User: The target is a bacterial YhcH/YjgK/YiaL family protein.

Target sequence: MAIFGKLDCIKNQIKEDNFQLAFNYLENISNDIFEIKNGDCVKELINENMFVLKQTYFSKPRSECFFESHKKYIDIQYIVKGSEIMDVSHIDDLEITEAYNEEKDFTKYSTKNEFSSLHIKEKELAIFYPSDGHQPCIKVDKTEQIYKVVIKISTNS

Starting nanobody, numbered sequentially along the chain: DVQLVESGGGLVQPGGSLRLSCAYSGSTFGISSIDWYRQAPGKERELVAGIKFLFGRFADSTNYADSVKGRFTISRDSAKNTVYLQMNSLKPEDTAVYYCNAKITFRLGSKDYWGQGTQVTVSS

The two are predicted to dock like this:
Amino acid sequence: MAIFGKLDCIKNQIKEDNFQLAFNYLENISNDIFEIKNGDCVKELINENMFVLKQTYFSKPRSECFFESHKKYIDIQYIVKGSEIMDVSHIDDLEITEAYNEEKDFTKYSTKNEFSSLHIKEKELAIFYPSDGHQPCIKVDKTEQIYKVVIKISTNS
Amino acid sequence: DVQLVESGGGLVQPGGSLRLSCAYSGSTFGISSIDWYRQAPGKERELVAGIKFLFGRFADSTNYADSVKGRFTISRDSAKNTVYLQMNSLKPEDTAVYYCNAKITFRLGSKDYWGQGTQVTVSS
Repeated sequence: MAIFGKLDCIKNQIKEDNFQLAFNYLENISNDIFEIKNGDCVKELINENMFVLKQTYFSKPRSECFFESHKKYIDIQYIVKGSEIMDVSHIDDLEITEAYNEEKDFTKYSTKNEFSSLHIKEKELAIFYPSDGHQPCIKVDKTEQIYKVVIKISTNS
Repeated sequence: DVQLVESGGGLVQPGGSLRLSCAYSGSTFGISSIDWYRQAPGKERELVAGIKFLFGRFADSTNYADSVKGRFTISRDSAKNTVYLQMNSLKPEDTAVYYCNAKITFRLGSKDYWGQGTQVTVSS
């Protein structure tokens, strides 16, 4: 079940060690993320069960976005600068448009059904478990550049 | 610790083709990129081509040295844990030992792993 809120609040609610390590990473993000070129992604290893993706991109109209899910990892998506909408729906309520890719840990979906929408702002995060289909990168009002950190926590640790 | 084994080198005539393989094994989870370098006798090791391992919705990213653009292609077969360097239109100046490198990036630095290299010789 998806979780969202301010980092400062969520850190006090989720005490599991892997999550605490991830939240400590997020509290200590350096300014080098702002040097990443638009559309690029940097991968950093934390440990055998956890890695980080640092990303920047321009938010898009919802019609240009898609739902996705991951089987091997839990997503912590943290907004460093900017804001975006992340749609959320259980994967059982979504229709697969691209089958699971083992290498990328990625399934793509679409839906005609209702879904929830999260407005995630600077210093806020969402946590998506494998059953949480999510459609991120959606512009709030207008296109803006988003700086995001995604922490992947292995489900099999 | 990551182990890398290069193969596919050999002797080839100018204009010919070779495909190099870099098999990676061990603690491969954290690999962020695999790069091919080459070193000719008496020269410094130089980057030839690289592939950045991206995740999720992102396609892998590739880059090439200017001297090999249009002639060399880097690719990955993740099912075989292997990165390939397809080398076409080979020239005598491509003669070198070719090394693959795996990089694991951490917040405060990176760690590089190297193979032992494979010889490519382009001569008539």

Expert: All structures and binding effects here are predictions from computer-modelled interfaces, not measurements.

User: What's the predicted outcome of mutating the binder's glycine 30 to aspartate in CDR1 and phenylalanine 55 to isoleucine in CDR2?

Expert: A reduction in binding. Phe55 nestles among the target's Phe51, Leu53, Tyr73, Lys104, Asp105 and Lys152, while the smaller Ile55 reaches only Phe51 and Leu53. Asp30 meets the target's Leu45, which the binder's Phe29 stops touching. Either mutation could be responsible, and the starting sequence remains the working design.

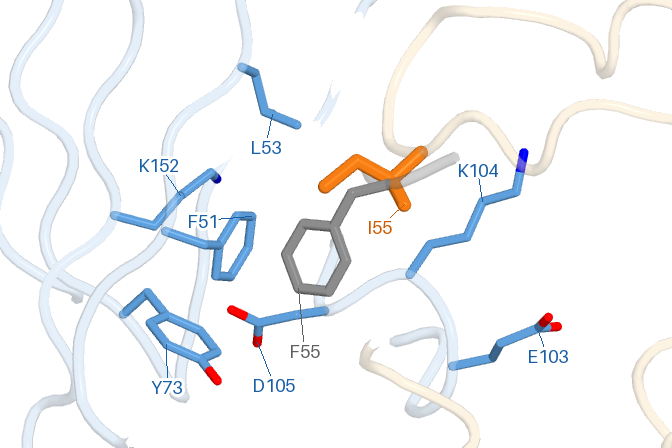
Phenylalanine 55 to isoleucine near the target's Phe51, Leu53 and Tyr73, with the old side chain gray, the new one orange and target residues blue. These views use one predicted model apiece and draw its polar contacts as dashes; the text goes by what most predictions agree on, which may be fewer bonds.

User: Where does phenylalanine 58 to tyrosine, in CDR2, land relative to the working design?

Expert: On par in predicted binding, so it isn't kept. Both rings touch the target's Gln55, and both residues make a backbone hydrogen bond to its Lys104. Tyrosine adds contact with the target's Cys41, but its hydroxyl finds no hydrogen-bond partner.

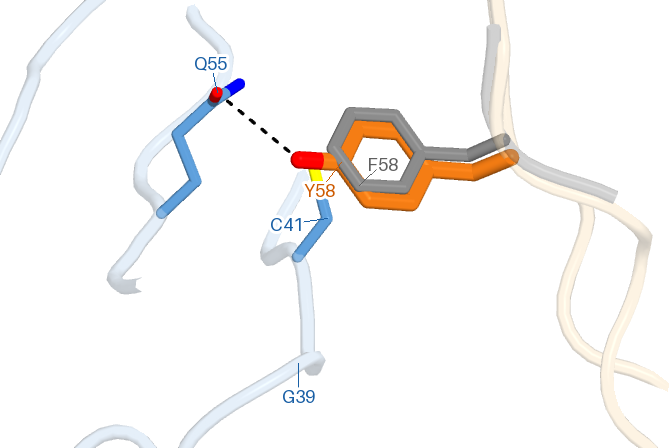
Phenylalanine 58 to tyrosine beside the target's Gly39, Cys41 and Gln55.

User: Is serine 27 to asparagine, in CDR1, likely to harm binding?

Expert: No, it is predicted to be neutral and is left out. Neither small polar residue makes lasting contact with the target.

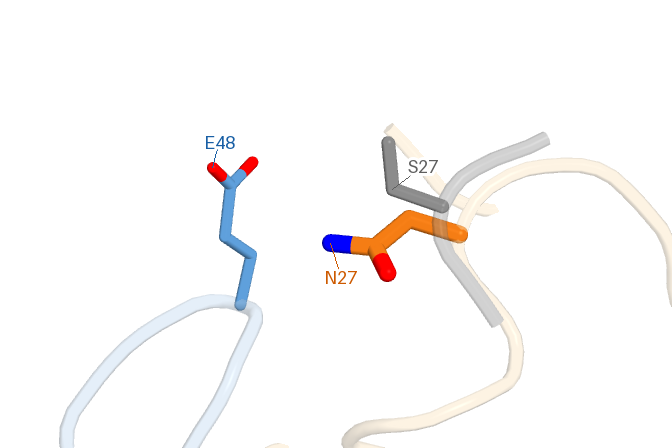
Serine 27 to asparagine, shown with the target's Glu48.

User: Does phenylalanine 29 to tyrosine in CDR1, with glycine 56 to asparagine in CDR2, improve binding?

Expert: Yes, an improvement is predicted, and this becomes the working design. Gly56 offers only a backbone hydrogen bond to the target's Lys104. Asn56 keeps it and adds bonds to the target's His70 and Lys152 and the backbone of Lys104 and Asp105. An amide, able to donate and accept hydrogen bonds, suits this polar site. Tyr29 stays against the target's Leu45 and Glu48 but loses Phe51 and Tyr73. Asn56 looks the likelier contributor, though it isn't tested alone.

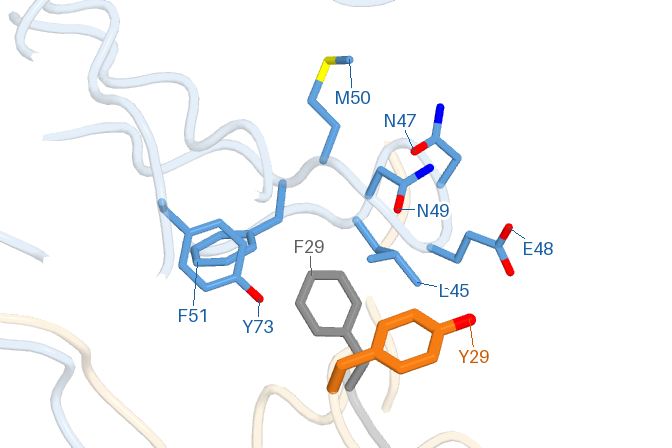
Phenylalanine 29 to tyrosine among the target's Leu45, Glu48, Phe51 and Tyr73.

User: Better, worse or a tie: leucine 54 to valine with asparagine 56 to lysine, both in CDR2?

Expert: Much worse in the prediction, so both are dropped. The mutant has no reliable modelled placement on the target, leaving no new contacts to compare. Lysine may be too long for Asn56's hydrogen bonds and brings positive charge near the target's Lys152. Branched valine might also disturb Leu54's backbone bond to the target's Lys104.

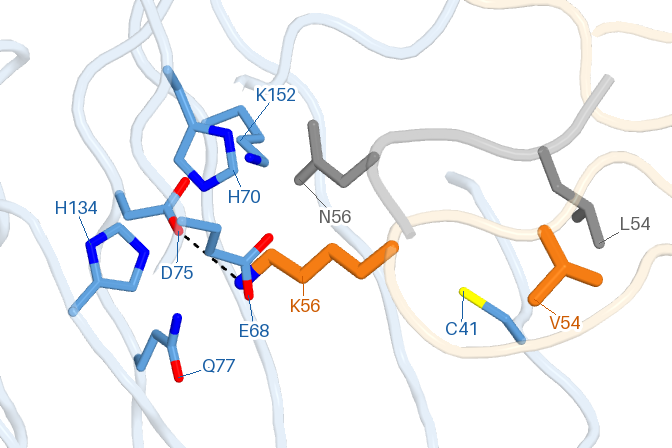
Asparagine 56 to lysine and leucine 54 to valine, with the target's Cys41, Glu68, His70 and Lys152.

User: What happens to binding with phenylalanine 55 to leucine and arginine 57 to asparagine, in CDR2?

Expert: A large predicted reduction, and neither is kept. Of Phe55's partners on the target, Leu55 retains only Phe51. Asn57 still touches the target's Phe66 and Phe106 but cannot replace arginine's salt bridge to Glu68. The binder's Asn56 also loses hydrogen bonds to the target's backbone, so the damage appears to spread along the loop.

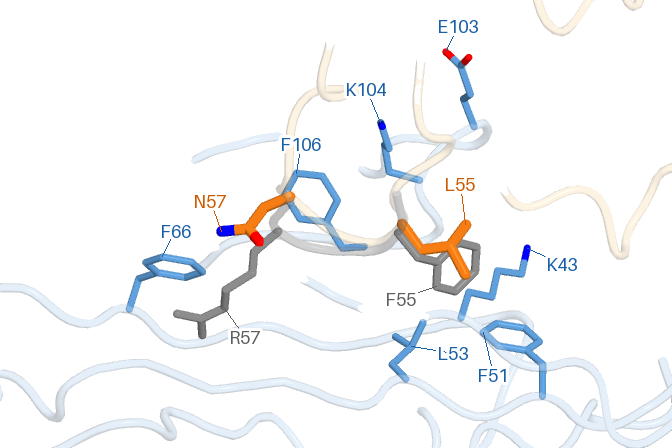
Phenylalanine 55 to leucine and arginine 57 to asparagine near the target's Phe51, Leu53, Phe66 and Phe106.

User: How does the binder's phenylalanine 106 to tyrosine, in CDR3, compare with the working design?

Expert: Its predicted binding is level, so nothing changes. Either ring rests against the target's Leu45, a hydrophobic contact that probably gains nothing from a hydroxyl.

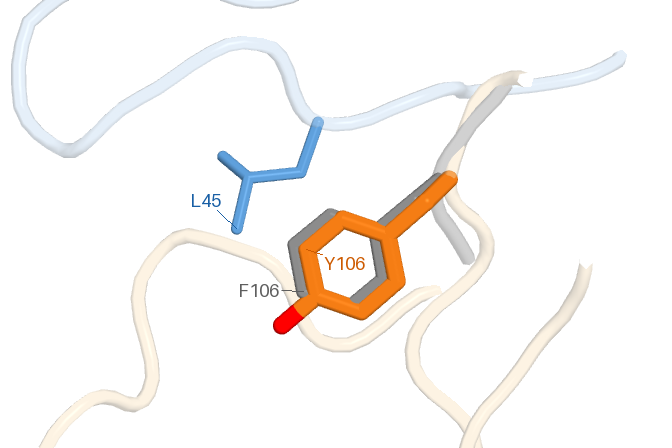
The binder's phenylalanine 106 to tyrosine beside the target's Leu45.

User: Is phenylalanine 53 to tryptophan with phenylalanine 55 to tyrosine, in CDR2, likely to be harmful?

Expert: Yes, it is predicted to be very harmful and is discarded. Phe53 has no stable target contact, and Trp53 only grazes the target's Glu103. Tyr55 keeps all of Phe55's partners, yet the binder's Leu54 and Asn56 lose hydrogen bonds in the region of the target's Lys104. Extra bulk at either position may shift the loop.

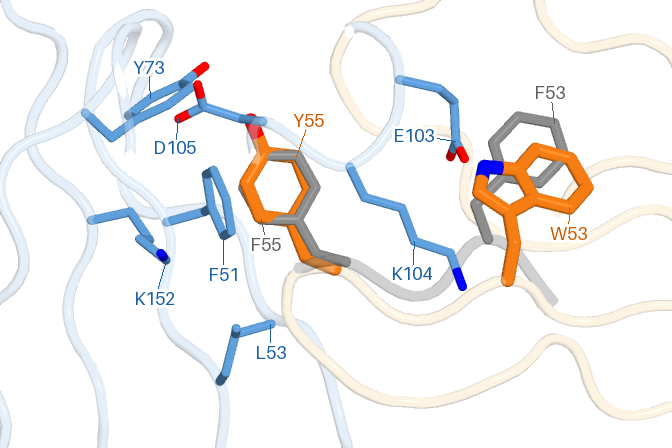
Phenylalanine 55 to tyrosine and phenylalanine 53 to tryptophan, with the target's Phe51, Tyr73, Glu103 and Lys104.

User: Is phenylalanine 53 to tyrosine in CDR2, with arginine 107 to leucine in CDR3, an improvement?

Expert: No, a severe regression is predicted, and the working design stands. This mutant cannot be placed on the target with confidence. Arg107 lies against the target's Tyr25 and Asn28 and hydrogen-bonds to the Asn28 backbone, which leucine's side chain cannot do. Enlarging residue 53 could also distort CDR2, so the cause is uncertain.

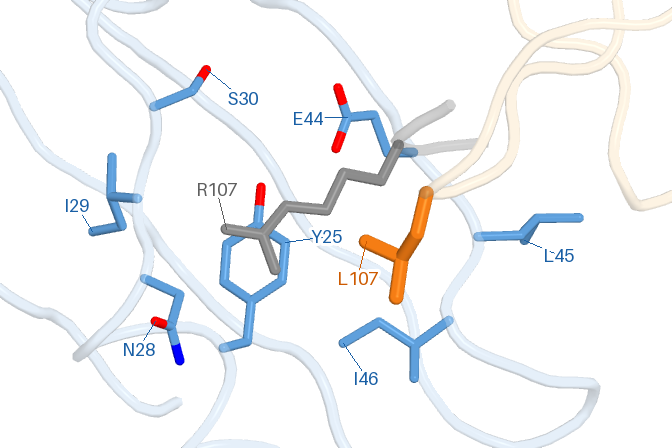
Arginine 107 to leucine near the target's Tyr25, Asn28 and Leu45.

User: Would you call tyrosine 29 to phenylalanine, with arginine 107 to lysine, better, worse or a tie?

Expert: A predicted tie, so Tyr29 and Arg107 stay. Phe29 regains the target's Phe51 and Tyr73. Lys107, also long and positive, preserves the Tyr25 contact and the bond to the target's Asn28 backbone. The tie hints that the earlier gain owes more to Asn56 than to Tyr29.

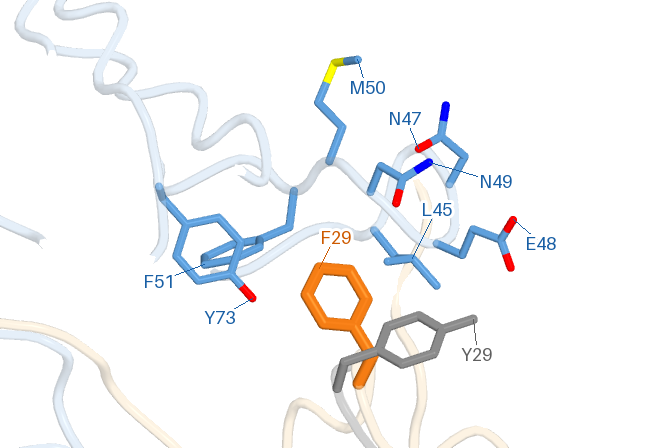
Tyrosine 29 to phenylalanine among the target's Leu45, Glu48, Phe51 and Tyr73.

User: What's the outcome of leucine 54 to glycine in CDR2 with threonine 105 to isoleucine in CDR3?

Expert: An improvement in predicted binding, making this the working design. Ile105 keeps threonine's backbone hydrogen bond with the target's Leu45 and adds contact with Glu44, plausibly along that side chain's nonpolar stem. Gly54 gives up Leu54's backbone bond and only brushes the target's Lys104. Its flexibility might relax the loop, but the two effects can't be separated.

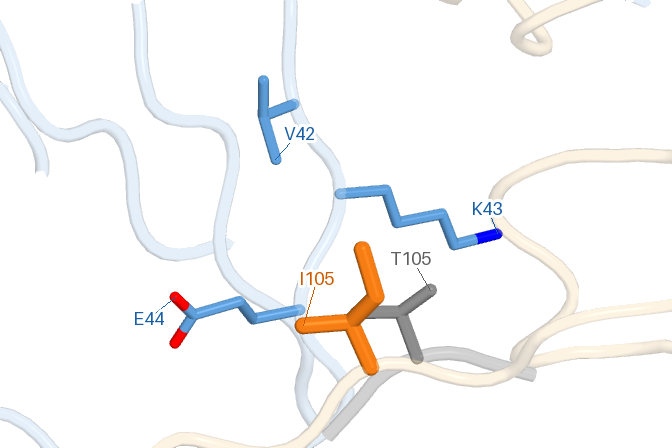
Threonine 105 to isoleucine beside the target's Val42, Lys43 and Glu44.

User: Where does lysine 52 to aspartate with phenylalanine 53 to serine, in CDR2, land?

Expert: Below the working design in predicted binding, so it is set aside. Lys52 forms a salt bridge with the target's Asp40, whereas Asp52 makes no lasting contact and may be repelled. Ser53 loses Phe53's faint touch on the target's Cys41, and removing that ring could also loosen the loop.

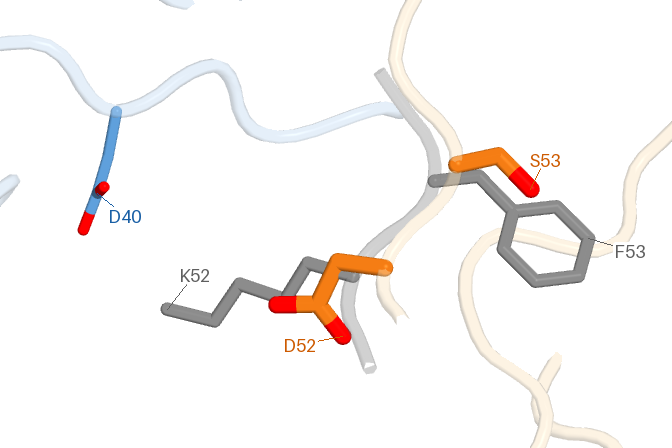
Lysine 52 to aspartate and phenylalanine 53 to serine, with the target's Asp40.

User: Is lysine 52 to arginine, with the binder's phenylalanine 106 to tryptophan, likely to hurt?

Expert: No, the expected effect is neutral, and neither is adopted. Arg52 keeps the salt bridge to the target's Asp40 and also touches Val42. Trp106 meets the target's Leu45 just as phenylalanine does. Both swaps preserve the existing chemistry.

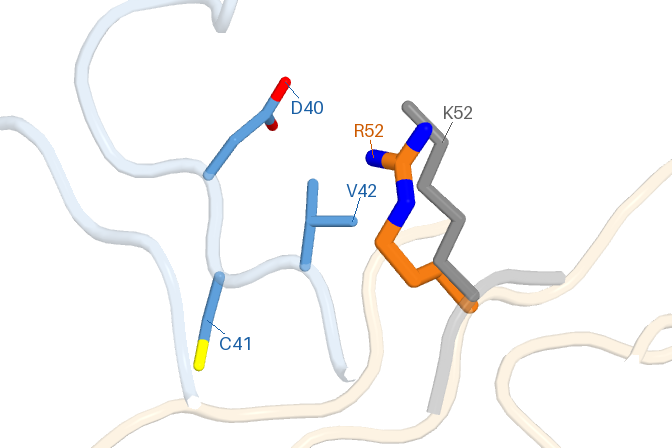
Lysine 52 to arginine near the target's Asp40, Cys41 and Val42.

User: Does glycine 30 to isoleucine, with phenylalanine 58 to valine, bring an improvement?

Expert: No, the prediction is a regression, and both are dropped. Phe58 here spans the target's Gly39, Asp40, Cys41 and Gln55. Val58 reaches only Cys41, though its backbone bond to Lys104 survives. Ile30 contacts the target's Leu45 while the binder's Tyr29 loses it, echoing the Asp30 mutant. A side chain at 30 may displace its neighbor, and new hydrogen bonds from the binder's Ser32 and Arg57 apparently don't make up for the losses.

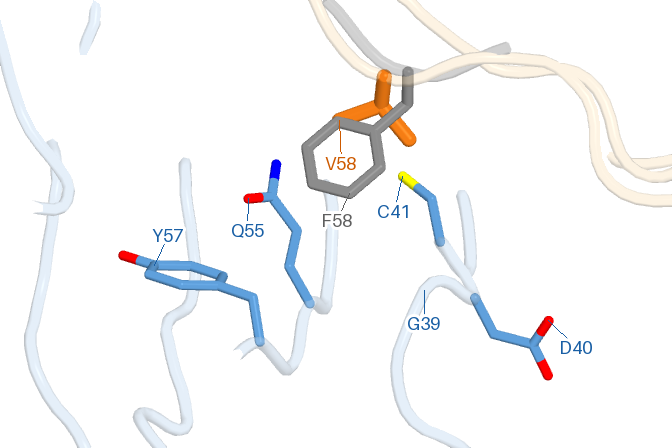
Phenylalanine 58 to valine beside the target's Gly39, Asp40, Cys41 and Gln55.

User: Better, worse or a tie for lysine 52 to leucine?

Expert: Better in predicted binding, and it becomes the working design. Leu52 gives up the salt bridge and simply rests against the target's Asp40. The contacts don't explain the gain, though exposed salt bridges often contribute little because both charges must shed water to pair.

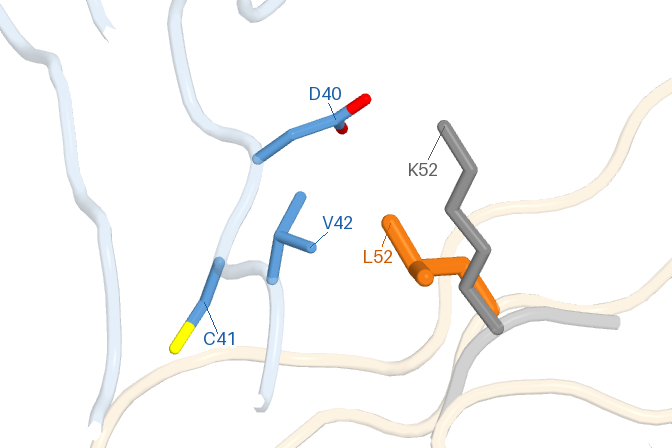
Lysine 52 to leucine beside the target's Asp40, Cys41 and Val42.

User: Which design is best overall, and what does this target want?

Expert: The best carries Tyr29, Leu52, Gly54, Asn56 and Ile105. It has a confidently modelled interface and is predicted to bind far better than the start.

Its sequence: DVQLVESGGGLVQPGGSLRLSCAYSGSTYGISSIDWYRQAPGKERELVAGILFGFNRFADSTNYADSVKGRFTISRDSAKNTVYLQMNSLKPEDTAVYYCNAKIIFRLGSKDYWGQGTQVTVSS

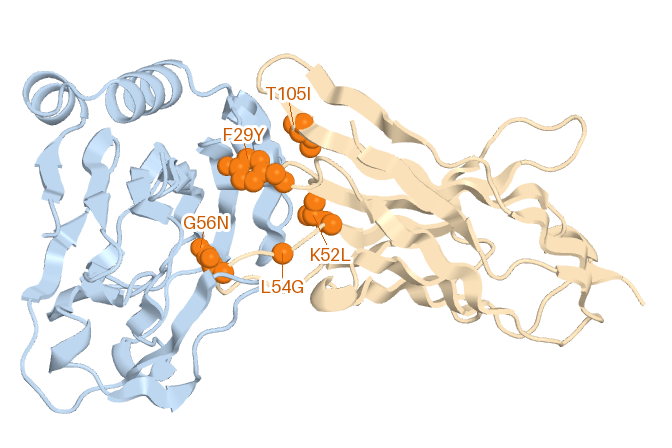
The final complex, with the target pale blue, the binder pale orange and side chains that differ from the start as orange spheres.

The predictions favor an interface centered on the binder's CDR2: phenylalanine at 55 against the target's Phe51, Leu53 and Tyr73, asparagine at 56 for hydrogen bonds around Lys104 and Lys152, arginine at 57 facing Glu68, and an aromatic ring at 58 by Cys41 and Gln55. Leucine is preferred at 52, and glycine fits at 54.

Around the target's Leu45, they favor aromatic binder residues at 29 and 106 and isoleucine at 105, with a long positive side chain at 107 reaching the target's Tyr25.

They argue against replacing the binder's Gly30, Phe53 or Phe55, and against aspartate at 52, valine at 54 or 58, lysine at 56, asparagine at 57 and leucine at 107. Each of those warnings comes from paired mutations, so the blame on any single position is tentative.